Engineer: The target is EKC/KEOPS complex subunit cgi121 from Schizosaccharomyces pombe: MILPLFPETQVHVFVYENVSNCAAIHEQLISQNPIYDYAFLDAATILYKKQVYSAIIRALEDRRDEQMKTKTIHSEVILSLSPKTEISSAFRQFSMTKKSKNIVVVKIDSKLTEEEEFERLDKLVEGNRVEFSDEELQKLIDFKVLKKNYKLDPSTLENPLASILSSIALRGYS

The starting nanobody, numbered sequentially along its chain, is: DVQLVESGGGLVQAGGSLRLSCAASGFTFSSYAMYWGRQAPGKGREWVSGISWRGGSTAYASSVKGRFTISRDNAKNTLYLQMNNLKPEDTALYYCAAGLFPYSWDEADYDYWGQGTQVTVSS

Computed backbone of the complex, before any changes:
Amino acid sequence: MILPLFPETQVHVFVYENVSNCAAIHEQLISQNPIYDYAFLDAATILYKKQVYSAIIRALEDRRDEQMKTKTIHSEVILSLSPKTEISSAFRQFSMTKKSKNIVVVKIDSKLTEEEEFERLDKLVEGNRVEFSDEELQKLIDFKVLKKNYKLDPSTLENPLASILSSIALRGYS
Amino acid sequence: DVQLVESGGGLVQAGGSLRLSCAASGFTFSSYAMYWGRQAPGKGREWVSGISWRGGSTAYASSVKGRFTISRDNAKNTLYLQMNNLKPEDTALYYCAAGLFPYSWDEADYDYWGQGTQVTVSS
């Protein structure tokens, strides 16, 4: 997928359910293995496609403007999901962990088609690929986690999308 | 109540310039991506330009690239379109729109719409 604001940047997003090897993937990420150069997110934290794309766009804007706070664009996507500026909190709240069961995987600056990137990723992830859609994400979300991460109260739960997207947009500028 | 109010349209000779404004109220302007669209008589809507919520990213339709400049002032809750080297084919009703998604070509992502301001470019 090519985002209109970043026409030279190819992005792929994949969703896996029932992932059995998150602990192994997590060790590879800690070891900084370049084969695992993706953003691995816990799907329990992701409710909307627009949530992921807004974080991607913010990370890409910060890279273009030389305002990145993390070392890689993929780690910057993880930070960009957070309403807070603290890097360690963002990773704790949104990254895949050893105990994650469902994941969202983001590749930025891909030189591959979606099918080619999937073939690479599928060798790394032991789980079932599902469509990146709001319908599938709603099956995988943990609403208790979502409420905590974005400080949603009963008045914002009717339309959490607006609160979430505003949090991503306003981080560091409110 | 949400309002988007366009101004700055009018009649201009080919090769001339106009600056459009869109004054926003009733929502948190800085959390919205903003867009300009246009509709010529007897034609469908055409996306013209978009700008991210802080103004760091912009995009243009190929027909206006290099001639039009989108900008925003979040302190004044105002969106702008500077139109230079205007052509008769630029004649249209110009409207602004707002969407929480930072940038999209999909009209389903737009939450609010202005009523538009007429631009007429004569030969």

Analyst: All structures and outcomes here come from comparing computed predictions, not from measurements.

Engineer: What does W105P in the binder's CDR3 do?

Analyst: Predicted affinity increases slightly, making this mutant the running best. The tryptophan only grazes target P4, and proline has no lasting contact. The benefit may be indirect, perhaps through a stiffer loop.

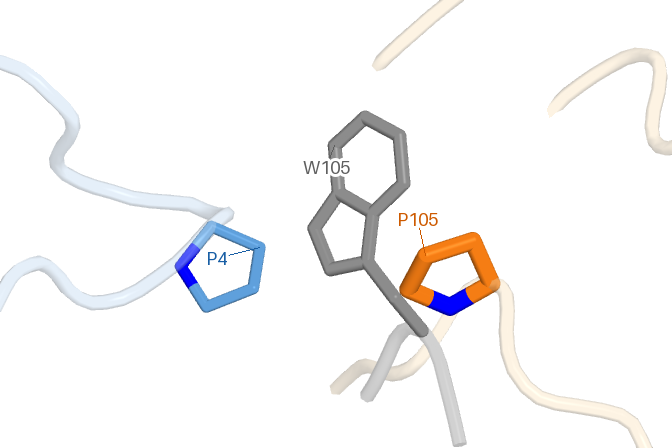
W105P is shown near target P4, with the old side chain gray, the new one orange and the target blue. Each close-up shows one of several predicted models, with close polar atoms joined by dashes; the discussion ignores those that don't recur across predictions.

Engineer: How about S57A in CDR2 with P105T?

Analyst: The pair is predicted to be tolerated, without gain, so the running best stays. A57 gives up hydrogen bonds to target E61 and R64 but adds contact with F6, while T105 meets target P4. New packing may offset the lost bonds.

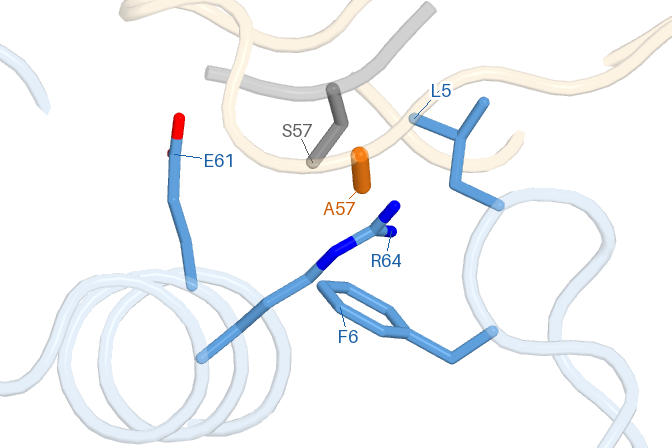
S57A is shown with target L5, F6, E61 and R64.

Engineer: And if P105T comes with Y103L, also in CDR3?

Analyst: That is favored by the calculation, and both substitutions carry forward. L103 keeps the tyrosine's contact with target L5 but leaves P4, and T105 has no stable partner here. A side chain without a hydroxyl may suit this nonpolar patch, though the two effects aren't separated.

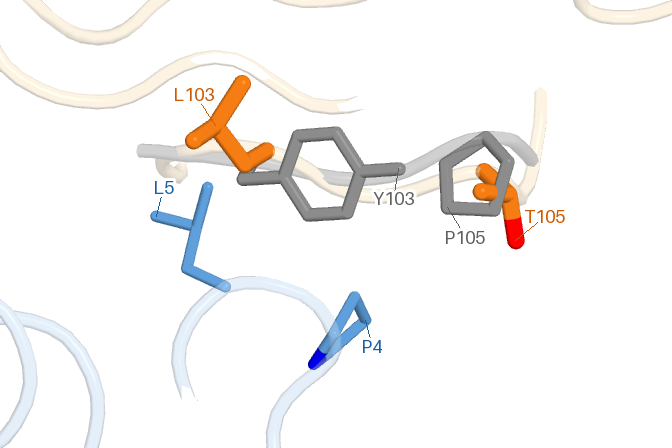
Y103L and P105T appear beside target P4 and L5.

Engineer: What about S30T in CDR1 with L103Y?

Analyst: Predicted affinity decreases. Binder position 30 remains peripheral, near target L170. Y103 adds contact with target I57 and a hydrogen bond to E61, but binder S31 loses target L170 and binder P102 loses target S54. Those losses may outweigh the gains.

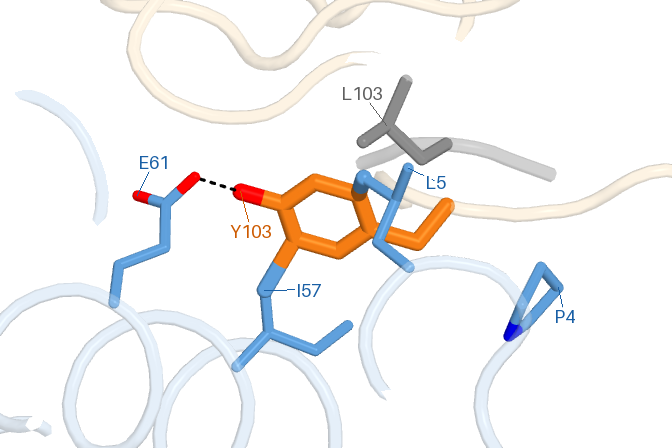
L103Y is shown with target P4, L5, I57 and E61.

Engineer: Suppose L103Y is paired with D111H in CDR3.

Analyst: This mutant is inferior by the score. Neither residue at binder position 111 holds onto the target. Y103 lies against target P4 and L5, yet binder P102 again loses target S54.

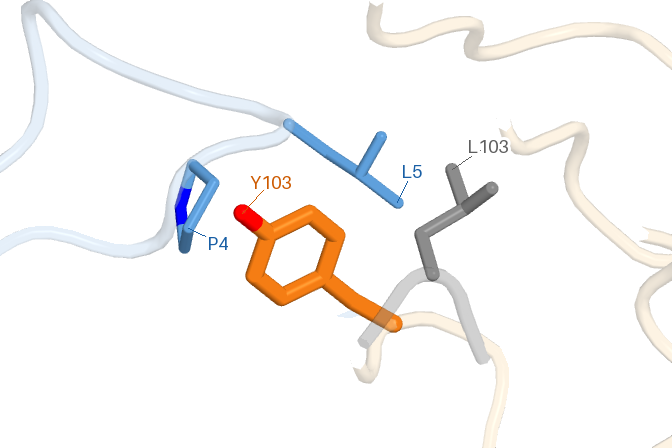
L103Y appears next to target P4 and L5.

Engineer: And L103Y with T28P in CDR1?

Analyst: It is predicted to destabilize the complex. P28 loses a faint contact with target L170, and Y103 moves from target L5 to M1, L3, P4, Y53 and I57. All three mutants restoring tyrosine separate binder P102 from target S54, suggesting that it unsettles this loop, although it is never changed alone.

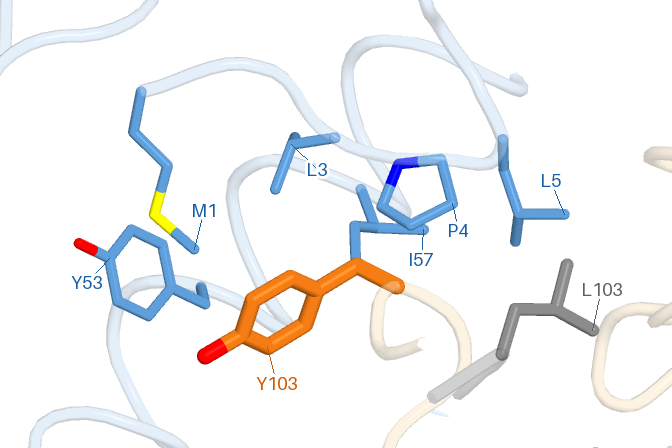
L103Y is drawn among target M1, L3, P4, L5, Y53 and I57.

Engineer: What happens with S31A in CDR1 and G56R in CDR2?

Analyst: Predicted affinity increases greatly, and both join the running best. A31 touches target S166 and L170, as serine does. Glycine offers only a backbone hydrogen bond to target R64. R56 keeps that, adds salt bridges to target D62 and D65, and hydrogen-bonds to Q67 and the E61 backbone. Matching this acidic patch probably explains much of the gain, despite the nearby positive charge of R64.

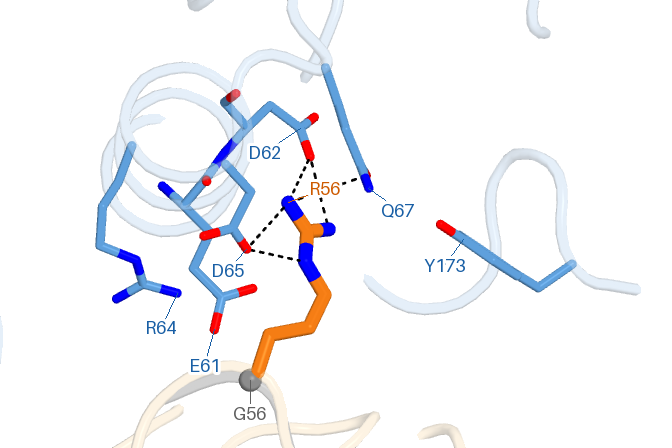
G56R is shown with target E61, D62, R64, D65 and Q67.

Engineer: How do A31V, R56G and L103Y fare together?

Analyst: They are predicted to be severely damaging. V31 retains target S166 and L170, and Y103 adds target P4, but G56 forfeits the arginine's salt bridges and side-chain hydrogen bonds. That looks like the main cost.

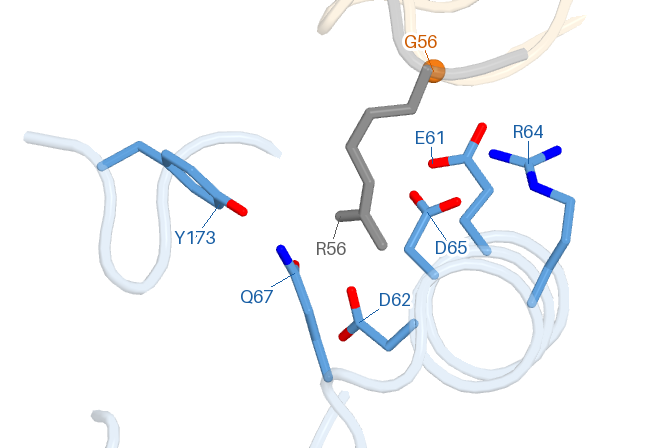
R56G appears beside target E61, D62, R64, D65 and Q67.

Engineer: What about A31S, R56G and L103F?

Analyst: The calculation strongly disfavors them. Binder positions 31 and 103 keep their partners, while the salt bridges to target D62 and D65 vanish. Losing arginine is again the likeliest cause.

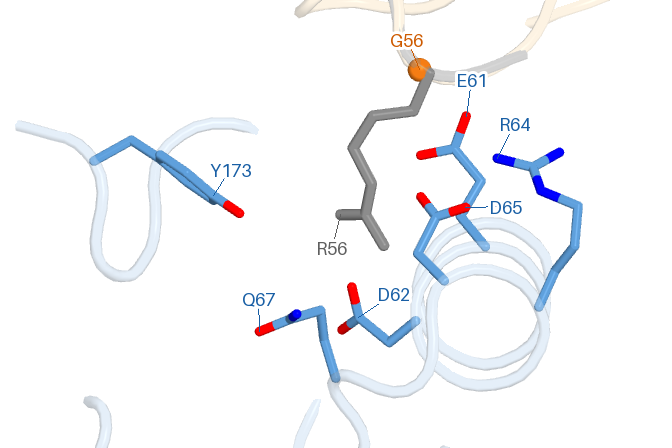
R56G is drawn with target E61, D62, R64, D65 and Q67.

Engineer: What do F101I and L103I do in CDR3?

Analyst: Predicted affinity decreases. F101 rests against target K50, Y53 and I57, whereas I101 reaches only K50. I103 still meets target L5, so I suspect the missing ring at 101, which spans more of the target helix than isoleucine can.

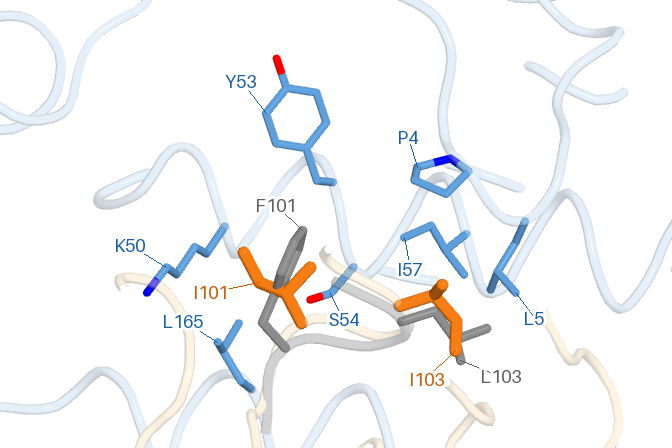
F101I and L103I are shown with target P4, L5, K50, Y53 and I57.

Engineer: Take S52T, R56S and A59L in CDR2, plus L103F.

Analyst: This mutant is superior by the score and becomes the running best. T52 keeps the hydrogen bond to target E61 and adds packing against it. S56 loses the salt bridges but hydrogen-bonds to target E61. L59 brushes target P4 and L5, F103 stays on target L5, and binder T105 now reaches target P4. Better packing may compensate for the arginine, but no single substitution can take credit.

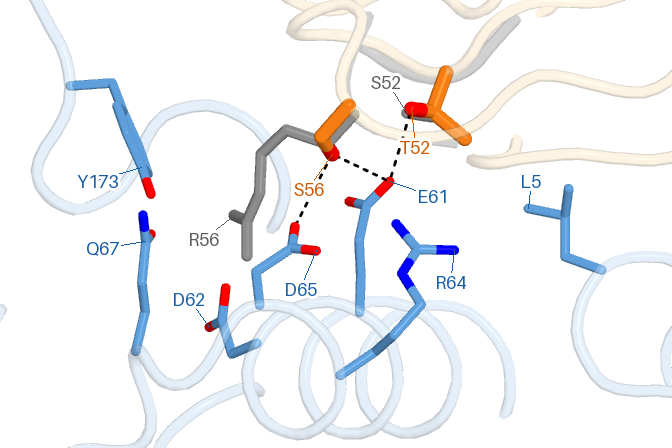
R56S and S52T appear with target L5, E61, D62, R64 and D65.

Engineer: What does D109Q in CDR3 do alone?

Analyst: It is predicted to be damaging. D109 forms a salt bridge with target K50, while neutral glutamine only skims K50 and M1. As the sole substitution, it is good evidence that the negative charge helps.

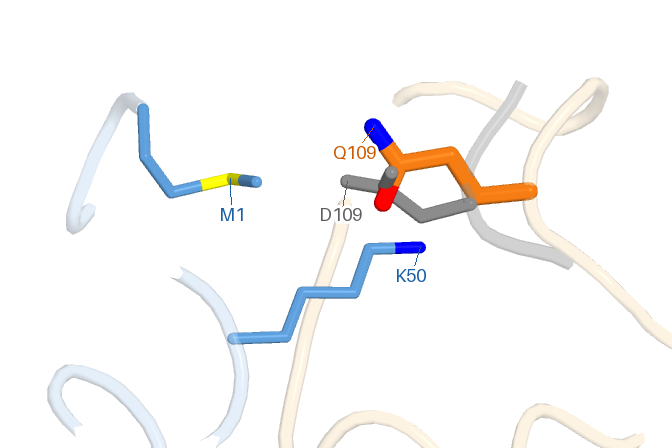
D109Q is shown near target M1 and K50.

Engineer: And G55D in CDR2 with F103Y?

Analyst: Predicted affinity decreases sharply. G55 has no persistent contact, whereas D55 pairs with target R64 but sits near the acidic E61 and D65. Binder S56 also loses its hydrogen bonds to target E61 and R64. Repulsion or lost backbone flexibility could be responsible, and Y103, against target P4 and L5, may contribute.

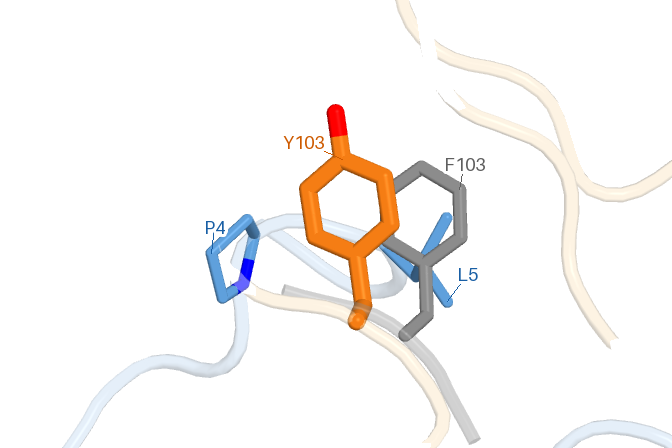
F103Y appears beside target P4 and L5.

Engineer: How does S56R fare with L100I in CDR3?

Analyst: The pair is predicted to stabilize the complex, and both are kept. R56 regains the salt bridges to target D62 and D65 and the hydrogen bond to Q67. I100 stays on target L165 and trades A162 for S166. This suggests that the earlier mutant carrying R56S gains despite losing arginine, although I100 may also help here.

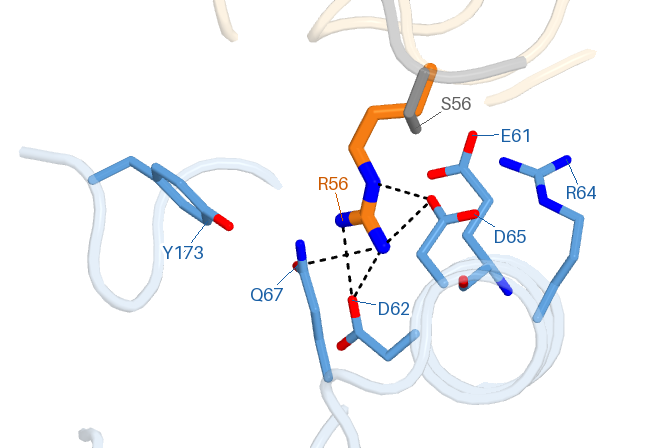
S56R is shown with target E61, D62, R64, D65 and Q67.

Engineer: What about S30K with I100L?

Analyst: The calculation disfavors it. K30 settles against target L170, and L100 returns from target S166 to A162. Binder A31 loses target S166, while binder R54 exchanges contacts with target A169 and Y173 for salt bridges to E61 and D62. These mixed changes don't identify a cause.

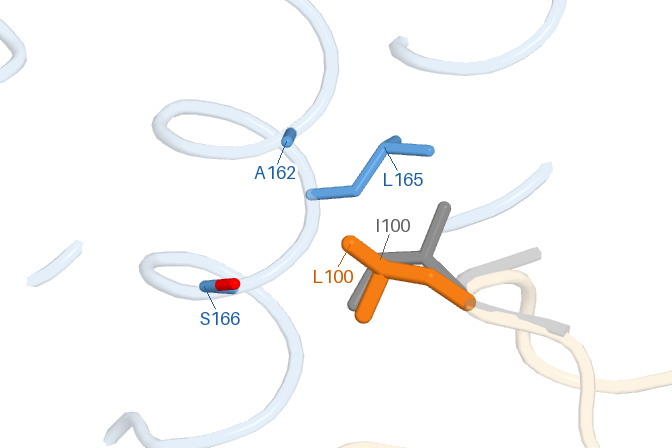
I100L is drawn beside target A162, L165 and S166.

Engineer: And T52Y and W53Q in CDR2, with D109Q?

Analyst: That mutant is far inferior by the score. Y52 leaves target E61 for P4, L5, F6 and I57. Q53 loses the tryptophan's packing against target R58 and A169, and Q109 replaces the salt bridge to target K50 with a backbone hydrogen bond. The nanobody also shifts position, perhaps because tyrosine is too bulky for the original fit and the tryptophan anchor is gone.

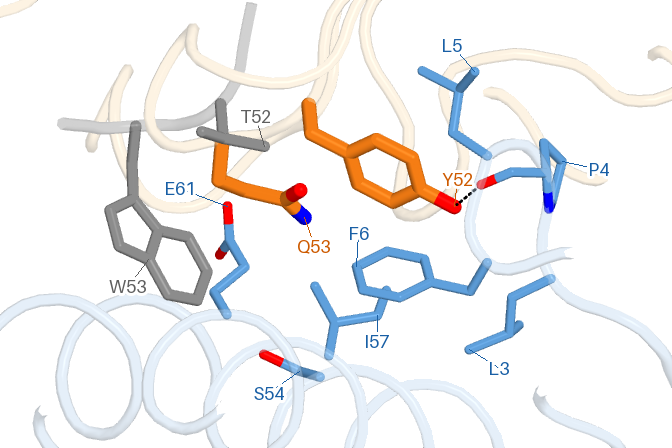
T52Y and W53Q appear with target P4, L5, F6, I57 and E61.

Engineer: Which design is best overall?

Analyst: The one carrying S31A, S52T, G56R, A59L, L100I, Y103F and W105T. Its predicted affinity is far above the starting design's, and its interface is modelled with confidence: DVQLVESGGGLVQAGGSLRLSCAASGFTFSAYAMYWGRQAPGKGREWVSGITWRGRSTLYASSVKGRFTISRDNAKNTLYLQMNNLKPEDTALYYCAAGIFPFSTDEADYDYWGQGTQVTVSS

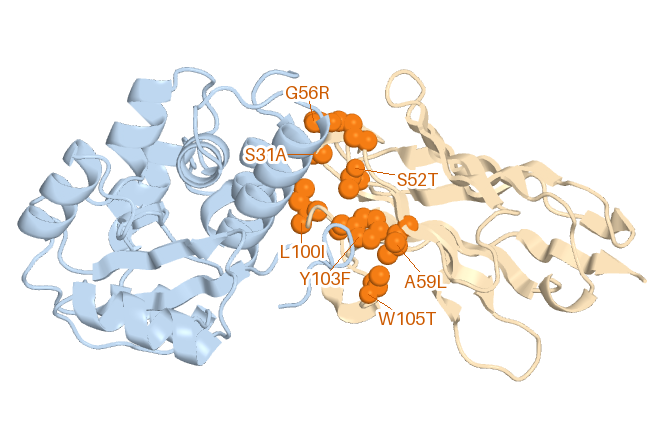
The whole complex shows the target in pale blue, the binder in pale orange and the substituted side chains as orange spheres.

Engineer: So what does this target want from a binder?

Analyst: The predictions favor a CDR2 that complements the target's acidic helix: arginine at 56 for target D62 and D65, and a small hydroxyl side chain at 52 for target E61. In CDR3, they favor aspartate at 109 opposite target K50.

They also favor nonpolar packing around those pairs: aromatic W53 against target R58 and A169, aromatic F101 against target Y53 and I57, and leucine or phenylalanine at 103 against target L5. Binder A31 and I100 cover the target helix bearing L165, S166 and L170.

The calculations argue against glycine at binder position 56, an acid at 55, tyrosine at 52 or 103, removing the rings at 53 or 101, and neutralizing 109. Of these, only the change at 109 is isolated, so the others are inferences from combined substitutions.